# Fitting a helical minibinder to a catechol 2,3-dioxygenase

This site on a catechol 2,3-dioxygenase from Flavobacteriaceae mixes acidic side chains, hydrophobic ones and an arginine across helices, strands and loops. A binder has to cover the nonpolar surface without stranding the nearby charges away from water.

Target sequence: MQYSYSLICTLLFTCFCSAQTNYDFKKDHDALLVHDLEISANFYQDVLGLKEVSSKAIPSGKRWFELGNGVQLHLSESKEEVPKSKSIHMAITTQKIDAFVDFLKSKDIYFENWAGKAKTVRVRADGVKQFYIRDPDGYWIEVNNAKM

Starting binder, 72 residues: QPDEDNRPSAAALKEMFKELMSQSDYLTPEQRETLEYLKKKFAAGGMSKDEIYMRLQRLFYAMQINKRKAAQ

In silico complex, binder last:
């Protein structure tokens, strides 16, 4: 960007270079395309225990869930195939992580560590436990016990 | 270290097949056909273990929905 160096342009340049405004952004939601809305909603309700949002504002073909702290997960039914990568995942936290691992084992639901080792929970250098699961469409989800 | 060695193992997939087959009365005819198709692909090696896993997981959750509806 080229700036004029006159006194007027210097004052405008100084104002332009002032400290960045803090817009106080907060996360509002994530959105996923899913092949079968009932199957996916079942997973998020019955496996992850998320509460479904009830509102007449929710369009047909969509179901919304609470992720905590005002954050939502929005599911939209679509036949579109979305490529999946483990490096592209949502992360959720719980202080009940050991109970959740026991639940997954009791239901024969597969989980792994980052390296892909089956039924393995990683303990990070900071003491946080983490592992990965996939939803019915193959979206990767990190589950950890980091304190918020 | 090859990442395939740490993916869903053949043993893990066999257990998923066993679980679905043991409860196949809760699958629709179309879902049973999909299960048989995946079993053939698993035996033949024509589909990656990761893809087989994702499709079996989808059948598993469909089965859980059908079981809940039958219990109501």
């Amino acid at each position: 960007m080229q700036y004029s160096y006159s006194l007027i342009c210097t004052l405008l340049f100084t104002c332009f270079c002032s400290a960045q405004t803090n817009y106080d952004f907060k996360k509002d939601h994530d959105a996923l395309l899913v092949h079968d809305l009932e199957i996916s909603a079942n997973f998020y309700q019955d496996v992850l225990g998320l509460k479904e949002v009830s509102s007449k504002a929710i369009p047909s073909g969509k179901r919304w869930f609470e992720l905590g702290n005002g954050v939502q997960l929005h599911l939209s039914e679509s036949k579109e195939e979305v490529p999946k990568s483990k490096s592209i995942h949502m992360a959720i936290t719980t202080q009940k992580i050991d109970a959740f691992v026991d639940f997954l084992k009791s239901k024969d639901i597969y989980f792994e560590n980052w390296a892909g080792k089956a039924k393995t929970v990683r303990v990070r250098a900071d003491g946080v436990k983490q592992f990965y699961i996939r939803d019915p469409d193959g979206y990767w989800i990190e589950v950890n016990n980091a304190k918020m | 270290q090859p990442d395939e060695d740490n993916r869903p193992s053949a043993a893990a997939l066999k257990e998923m097949f066993k679980e679905l087959m043991s409860q196949s009365d809760y699958l629709t005819p179309e879902q049973r056909e999909t299960l048989e198709y995946l079993k053939k692909k698993f035996a033949a090696g024509g589909m990656s273990k990761d893809e087989i896993y994702m499709r079996l997981q989808r059948l598993f959750y469909a089965m859980q929905i059908n079981k809940r509806k039958a219990a109501q």

Every structure and outcome here reflects how a prediction model saw the interface, and none was measured in a lab. A script chose the swaps, all in the binder. Each variant was built on and compared with the reference, meaning the best design up to that point. The first reference was the starting binder, which the model could not place reliably on the target.

## Helix 3 and the target's helical face

The first variant carried Y61->N in the binder's helix 3, where the tyrosine had no dependable contacts yet. The result was a predicted loss. The placement remained uncertain, so the contacts offered no explanation.

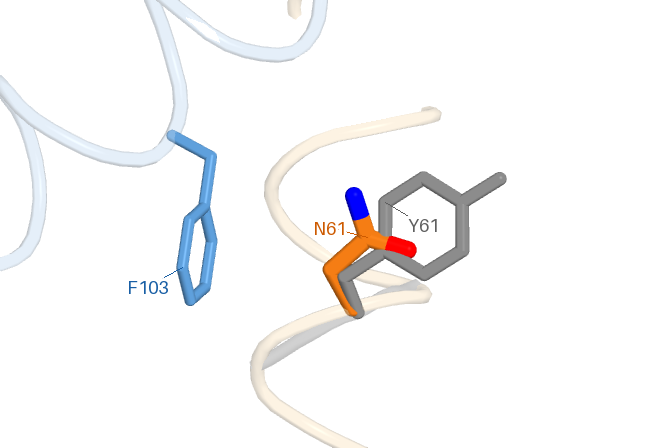
Y61->N near target F103, with the old binder laid onto the new pose; close-ups show the old side chain in gray, the new in orange and target residues in blue. In every panel, a dashed line is a polar contact in that particular model; the text goes by what most predictions agree on, which may be fewer bonds.

R68->K changed another helix 3 residue with no established partner. This swap was expected to enhance affinity, and the variant became the reference. The binder now had a defined pose, with K68 in a salt bridge to target D46. Since both side chains are positive, lysine's shorter reach or compact tip may have suited that carboxylate better.

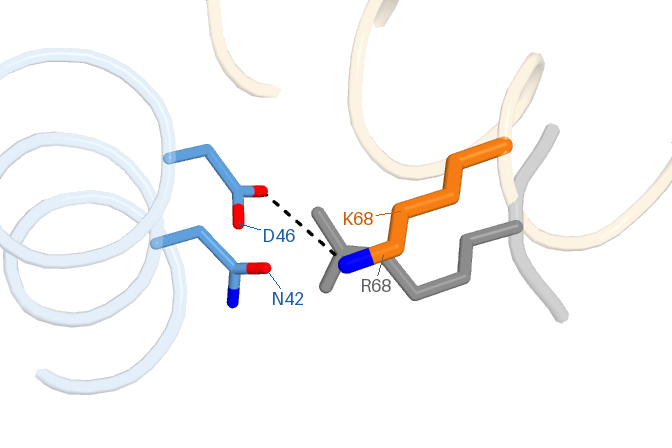
R68->K with target N42 and D46.

In this pose, binder Y61 lay against target F43 and P136. Y61->F, which removed only its hydroxyl, brought a predicted loss. The ring kept both partners, while binder D50 gained a salt bridge to target R134 and binder R58 lost its packing against target P136. The hydroxyl may have helped position the helix, though no listed contact showed how.

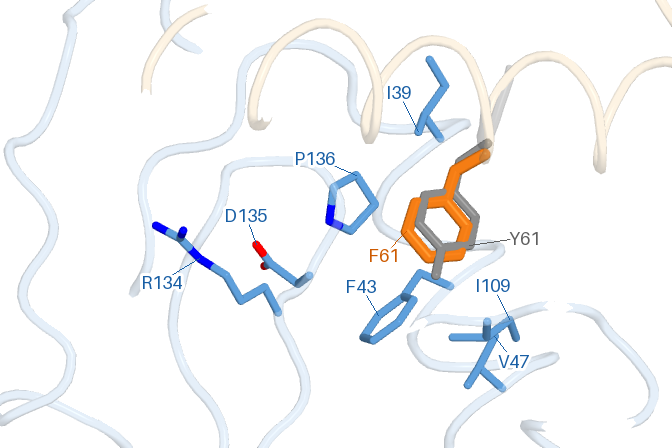
Y61->F among target I39, F43, V47, I109 and R134 to P136.

## Along helix 3 and the N-terminal loop

R58->M, K68->P and K69->P came together. R58 had rested on target H35 and P136 and paired with target D137, while K68 and K69 had formed salt bridges with target D46 and E38, respectively. The predicted loss was large, and no reliable pose survived. Removing those charges and putting prolines into a helix were both plausible causes.

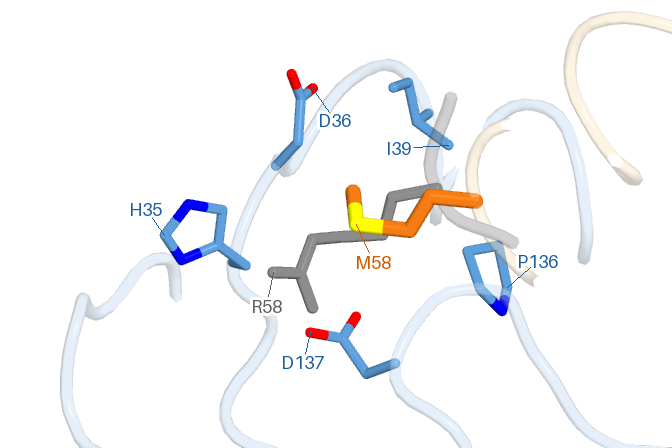
R58->M with target H35, D36, I39, P136 and D137.

The next variant combined R58->Y, Y61->L and I65->Y. Besides the arginine beside target D137 and the ring on target F43, it replaced an isoleucine nestled against target E38, I39 and N42. It was expected to reduce affinity sharply. The model could no longer settle the binder, perhaps because a charge was gone and a whole helical face reshaped, but no swap could be singled out.

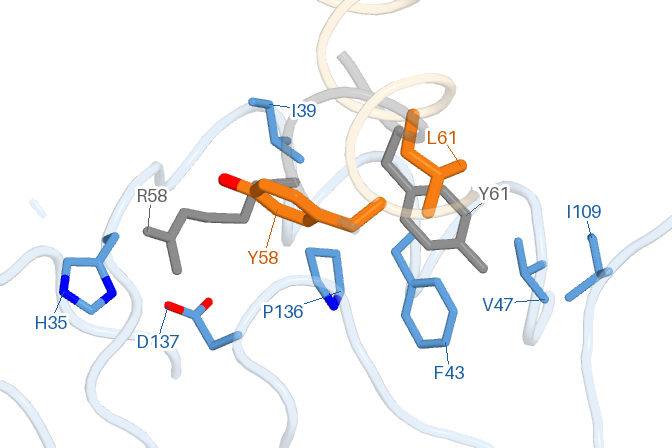
R58->Y and Y61->L with target H35, I39, F43, V47, I109, P136 and D137.

Y53->H altered a tyrosine that leaned on target R134. A predicted loss followed, and the pose became uncertain. Arginine often lies well against a broad aromatic ring, and the smaller, more polar histidine may have been a poorer partner.

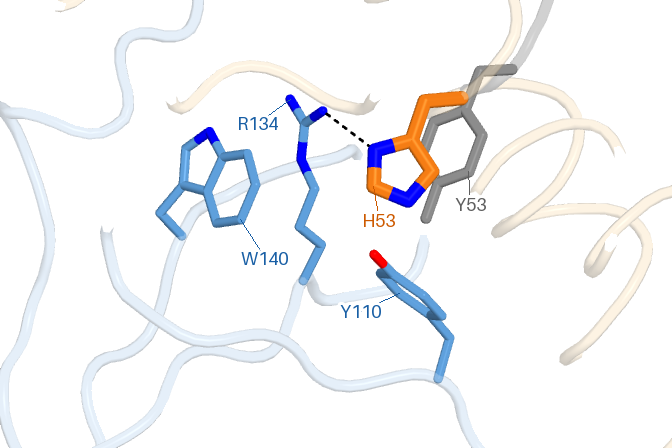
Y53->H with target Y110, R134 and W140.

N6->G, in the N-terminal loop, was joined by F60->Y and K69->I. N6 had only grazed target E112, F60 had brushed target K107 and D108, and K69 had paired with target E38. Predicted affinity fell steeply, with no dependable placement left. The lost salt bridge was one suspect, although a looser loop or the added hydroxyl could also have mattered.

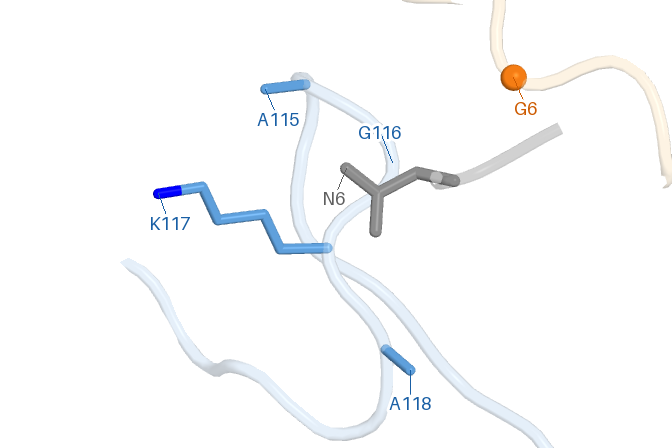
N6->G near target A115 to A118, with the variant laid onto the earlier design's pose.

I65->A trimmed the side chain seated against target E38, I39 and N42. This was expected to reduce affinity. Alanine kept only a glancing contact with target N42. Binder A12 and Y53 picked up target Y110 and binder M54 met target R134, but binder Q57 and R58 lost their packing on target P136. A methyl group was probably too small to fill the space.

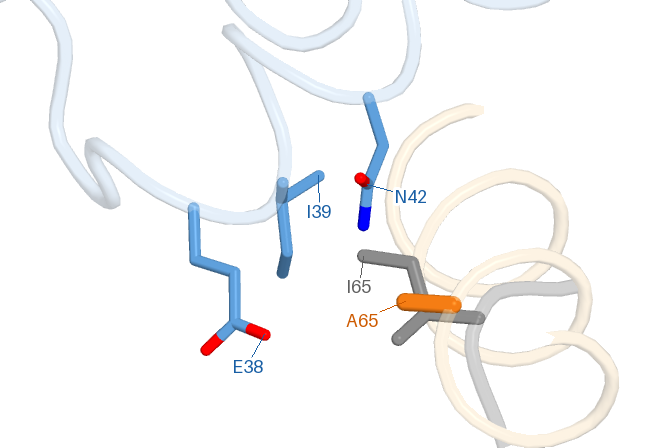
I65->A with target E38, I39 and N42.

R7->P, at a loop position without a lasting partner, was paired with Y61->F at the ring on target F43 and P136. The pair gave a predicted loss. P7 found no stable contact, F61 added target I109 to the ring's partners, and binder D5 made a hydrogen bond to target S85. The outcome matched Y61->F alone, suggesting that these extra contacts did not make up for the hydroxyl.

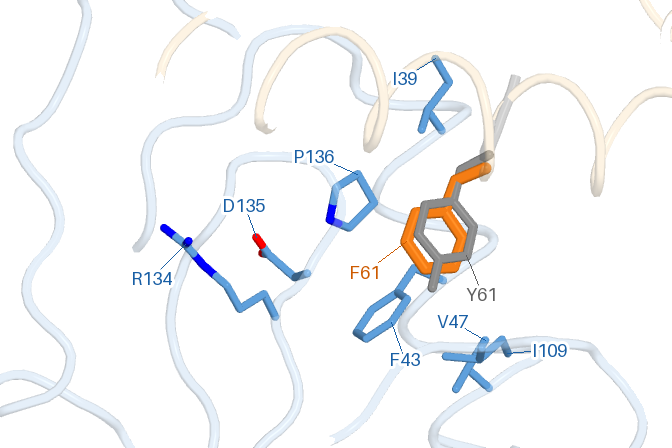
Y61->F, in the variant with R7->P, among target I39, F43, V47, I109 and R134 to P136.

## Around target R134 to G138

R7->P appeared again, now with Q57->L and I65->L. R7 had no regular partner, Q57 had hydrogen-bonded to the backbone of target R134 and touched target P136, and I65 had sat against target E38, I39 and N42. The predicted gain was large, and all three swaps entered the reference.

L57 lay along target R134, L65 kept the isoleucine's partners, and P7 still had none. Binder D50 formed a salt bridge with target R134, binder M54 reached target K84 and binder Y61 met target D135, while binder R58 lost its packing against target P136. Leucine favors helices and can cover the nonpolar stem of an arginine, which may have helped, but the credit could not be divided among the swaps.

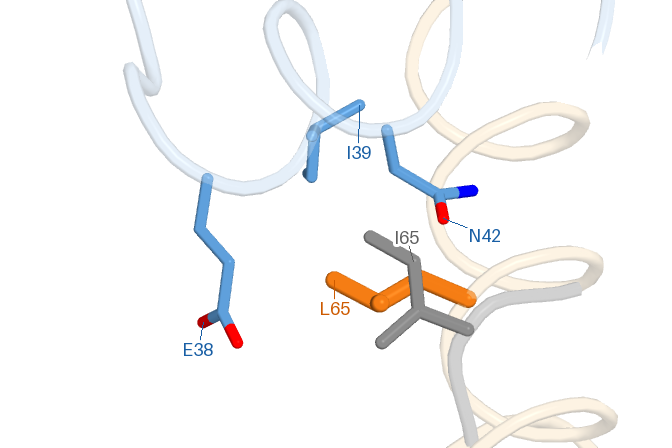
I65->L with target E38, I39 and N42.

D50->E lengthened the acid paired with target R134 by one methylene. Affinity was expected to drop heavily, and the pose lost its definition. With the charge unchanged, the likely problem was the position of the carboxylate.

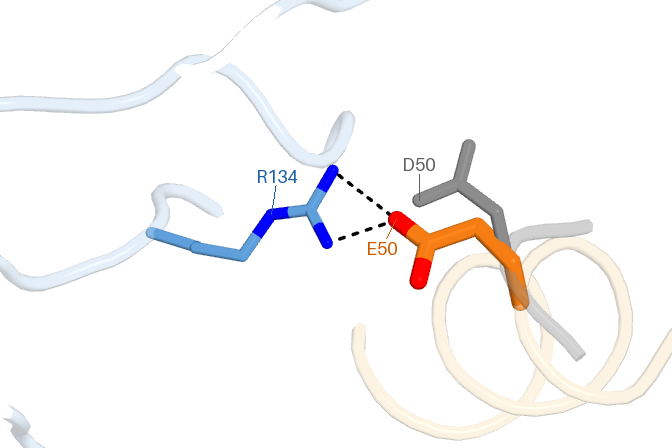
D50->E with target R134.

Y26->R changed a helix 1 residue with no consistent target contact, while M54->V shortened a side chain touching target K84 and G138. Together they produced a predicted gain and were carried forward. R26 had no steady partner either, and V54 sat against target D137 and G138. Binder R58 regained its packing on target P136 but lost a backbone-to-backbone hydrogen bond to it, and binder Y61 left target D135. Compact valine may have fitted the target's loop more closely, although an indirect effect of R26 remained possible.

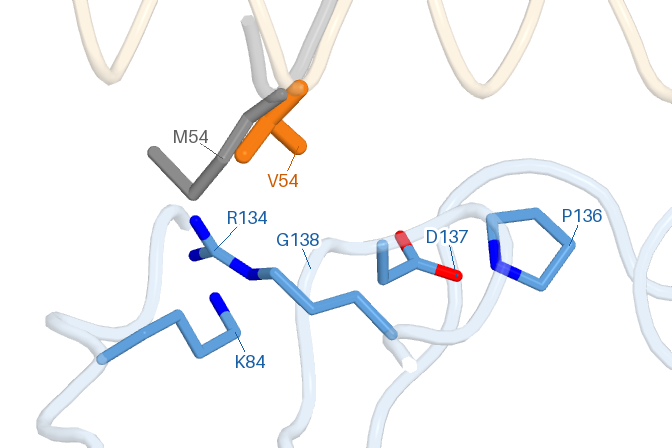
M54->V with target K84, R134, P136, D137 and G138.

Q1->R, V54->I and R58->L followed. Q1 had skimmed target G116, and V54 had rested on target D137 and G138. R58 had lain against target H35, I39 and P136, with hydrogen bonds to H35 and the P136 backbone and a salt bridge to D137. The outcome was a large predicted loss, with no trustworthy pose. Leucine could supply none of the arginine's polar bonds, a likely cause, though the other swaps were not tested separately.

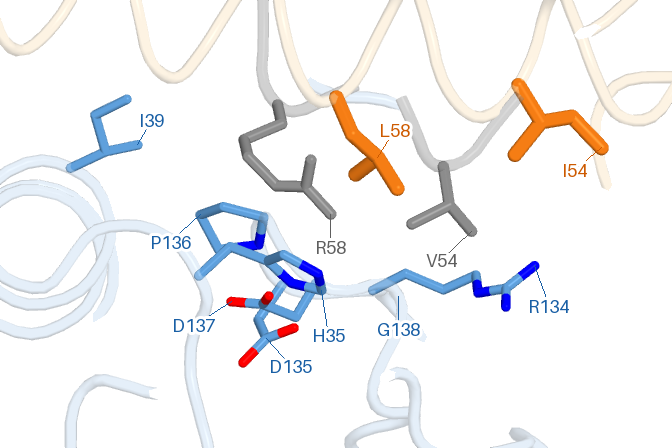
R58->L and V54->I with target H35, I39 and R134 to G138, the variant laid onto the earlier design's pose.

## The rim and the leucines of helix 3

K68->R restored the original residue where lysine had bonded with target N42 and D46. The reversal was expected to reduce affinity. Arginine kept the hydrogen bond to N42 but not the salt bridge to D46, supporting the idea that geometry mattered as well as charge.

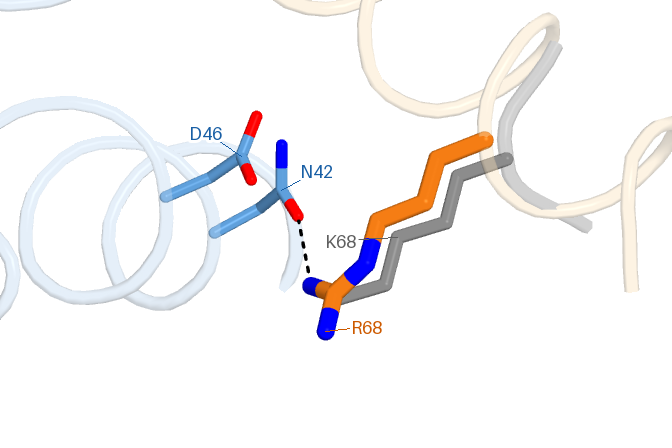
K68->R with target N42 and D46.

D3->P replaced a loop residue with no persistent target contact. Predicted affinity was essentially unchanged, and the swap was not kept. P3 touched target W114 and A115, but this peripheral contact apparently added little.

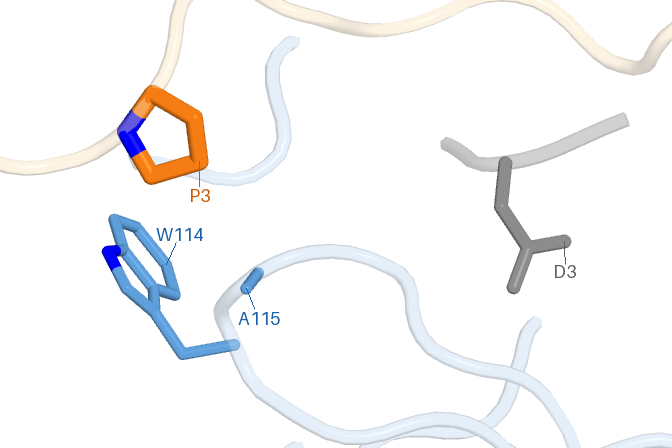
D3->P near target A115 and its neighbor W114, with the old binder laid onto the new pose.

L57->W put a large ring in place of the leucine lying along target R134. A steep predicted loss resulted. Tryptophan met target Y110 instead, and binder F60 lost contact with target I109. The indole was probably too bulky for the leucine's place and disturbed its neighbor.

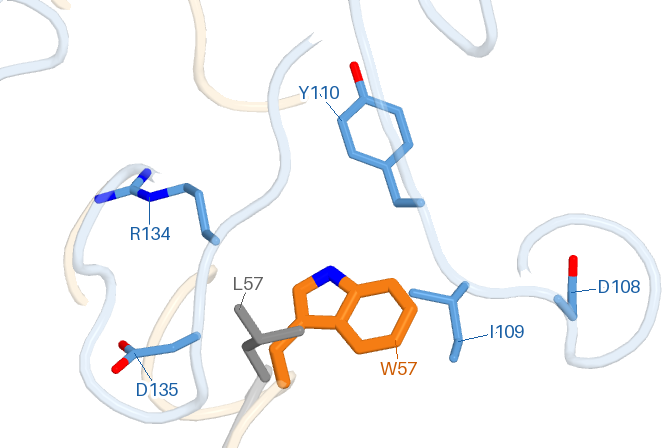
L57->W with target D108, I109, Y110, R134 and D135.

L65->M exchanged the leucine against target E38, I39 and N42 for an unbranched side chain. The model pointed to a loss of affinity. Methionine kept those partners, but binder R58 lost its hydrogen bond to target H35. The more flexible side chain may have seated the helix less precisely.

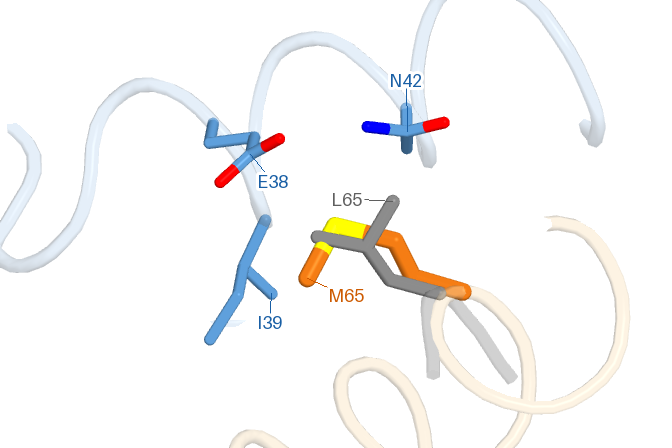
L65->M with target E38, I39 and N42.

## The whole interface

The best design was the reference established by Y26->R and M54->V, which also carried R7->P, Q57->L, I65->L and R68->K. It showed a large predicted gain over the start and had a confidently modelled interface.

Final binder: QPDEDNPPSAAALKEMFKELMSQSDRLTPEQRETLEYLKKKFAAGGMSKDEIYVRLLRLFYAMQLNKKKAAQ

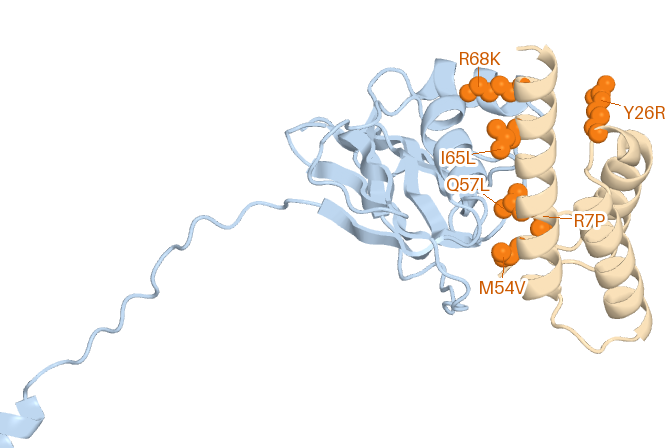
The final complex, with the target in pale blue, the binder in pale orange and side chains that differ from the start as orange spheres.

The predictions favored an interface carried by helix 3, with closely sized nonpolar contacts. They preferred tyrosine at binder position 61, against target F43 and P136, and a branched aliphatic residue at 65, against target E38, I39 and N42. Binder L57 on target R134 and V54 on target D137 and G138 belonged to the best combination, though neither was introduced alone. Binder F60 and A62 covered target I109 and I39, while binder N6 and P7 reached target Y110.

Around that core, the model favored charges of the right length: aspartate at binder position 50 for target R134, and lysine at 68 for target N42 and D46. Binder R58, paired with target D137, and K69, paired with target E38, also looked worth keeping, although they were only replaced alongside other swaps.

The predictions argued against glutamate at binder position 50, histidine at 53, tryptophan at 57, phenylalanine or asparagine at 61, alanine or methionine at 65, and arginine at 68. Prolines within helix 3 also looked risky. On this target, keeping a side chain's charge or hydrophobicity was often not enough unless its shape fitted too.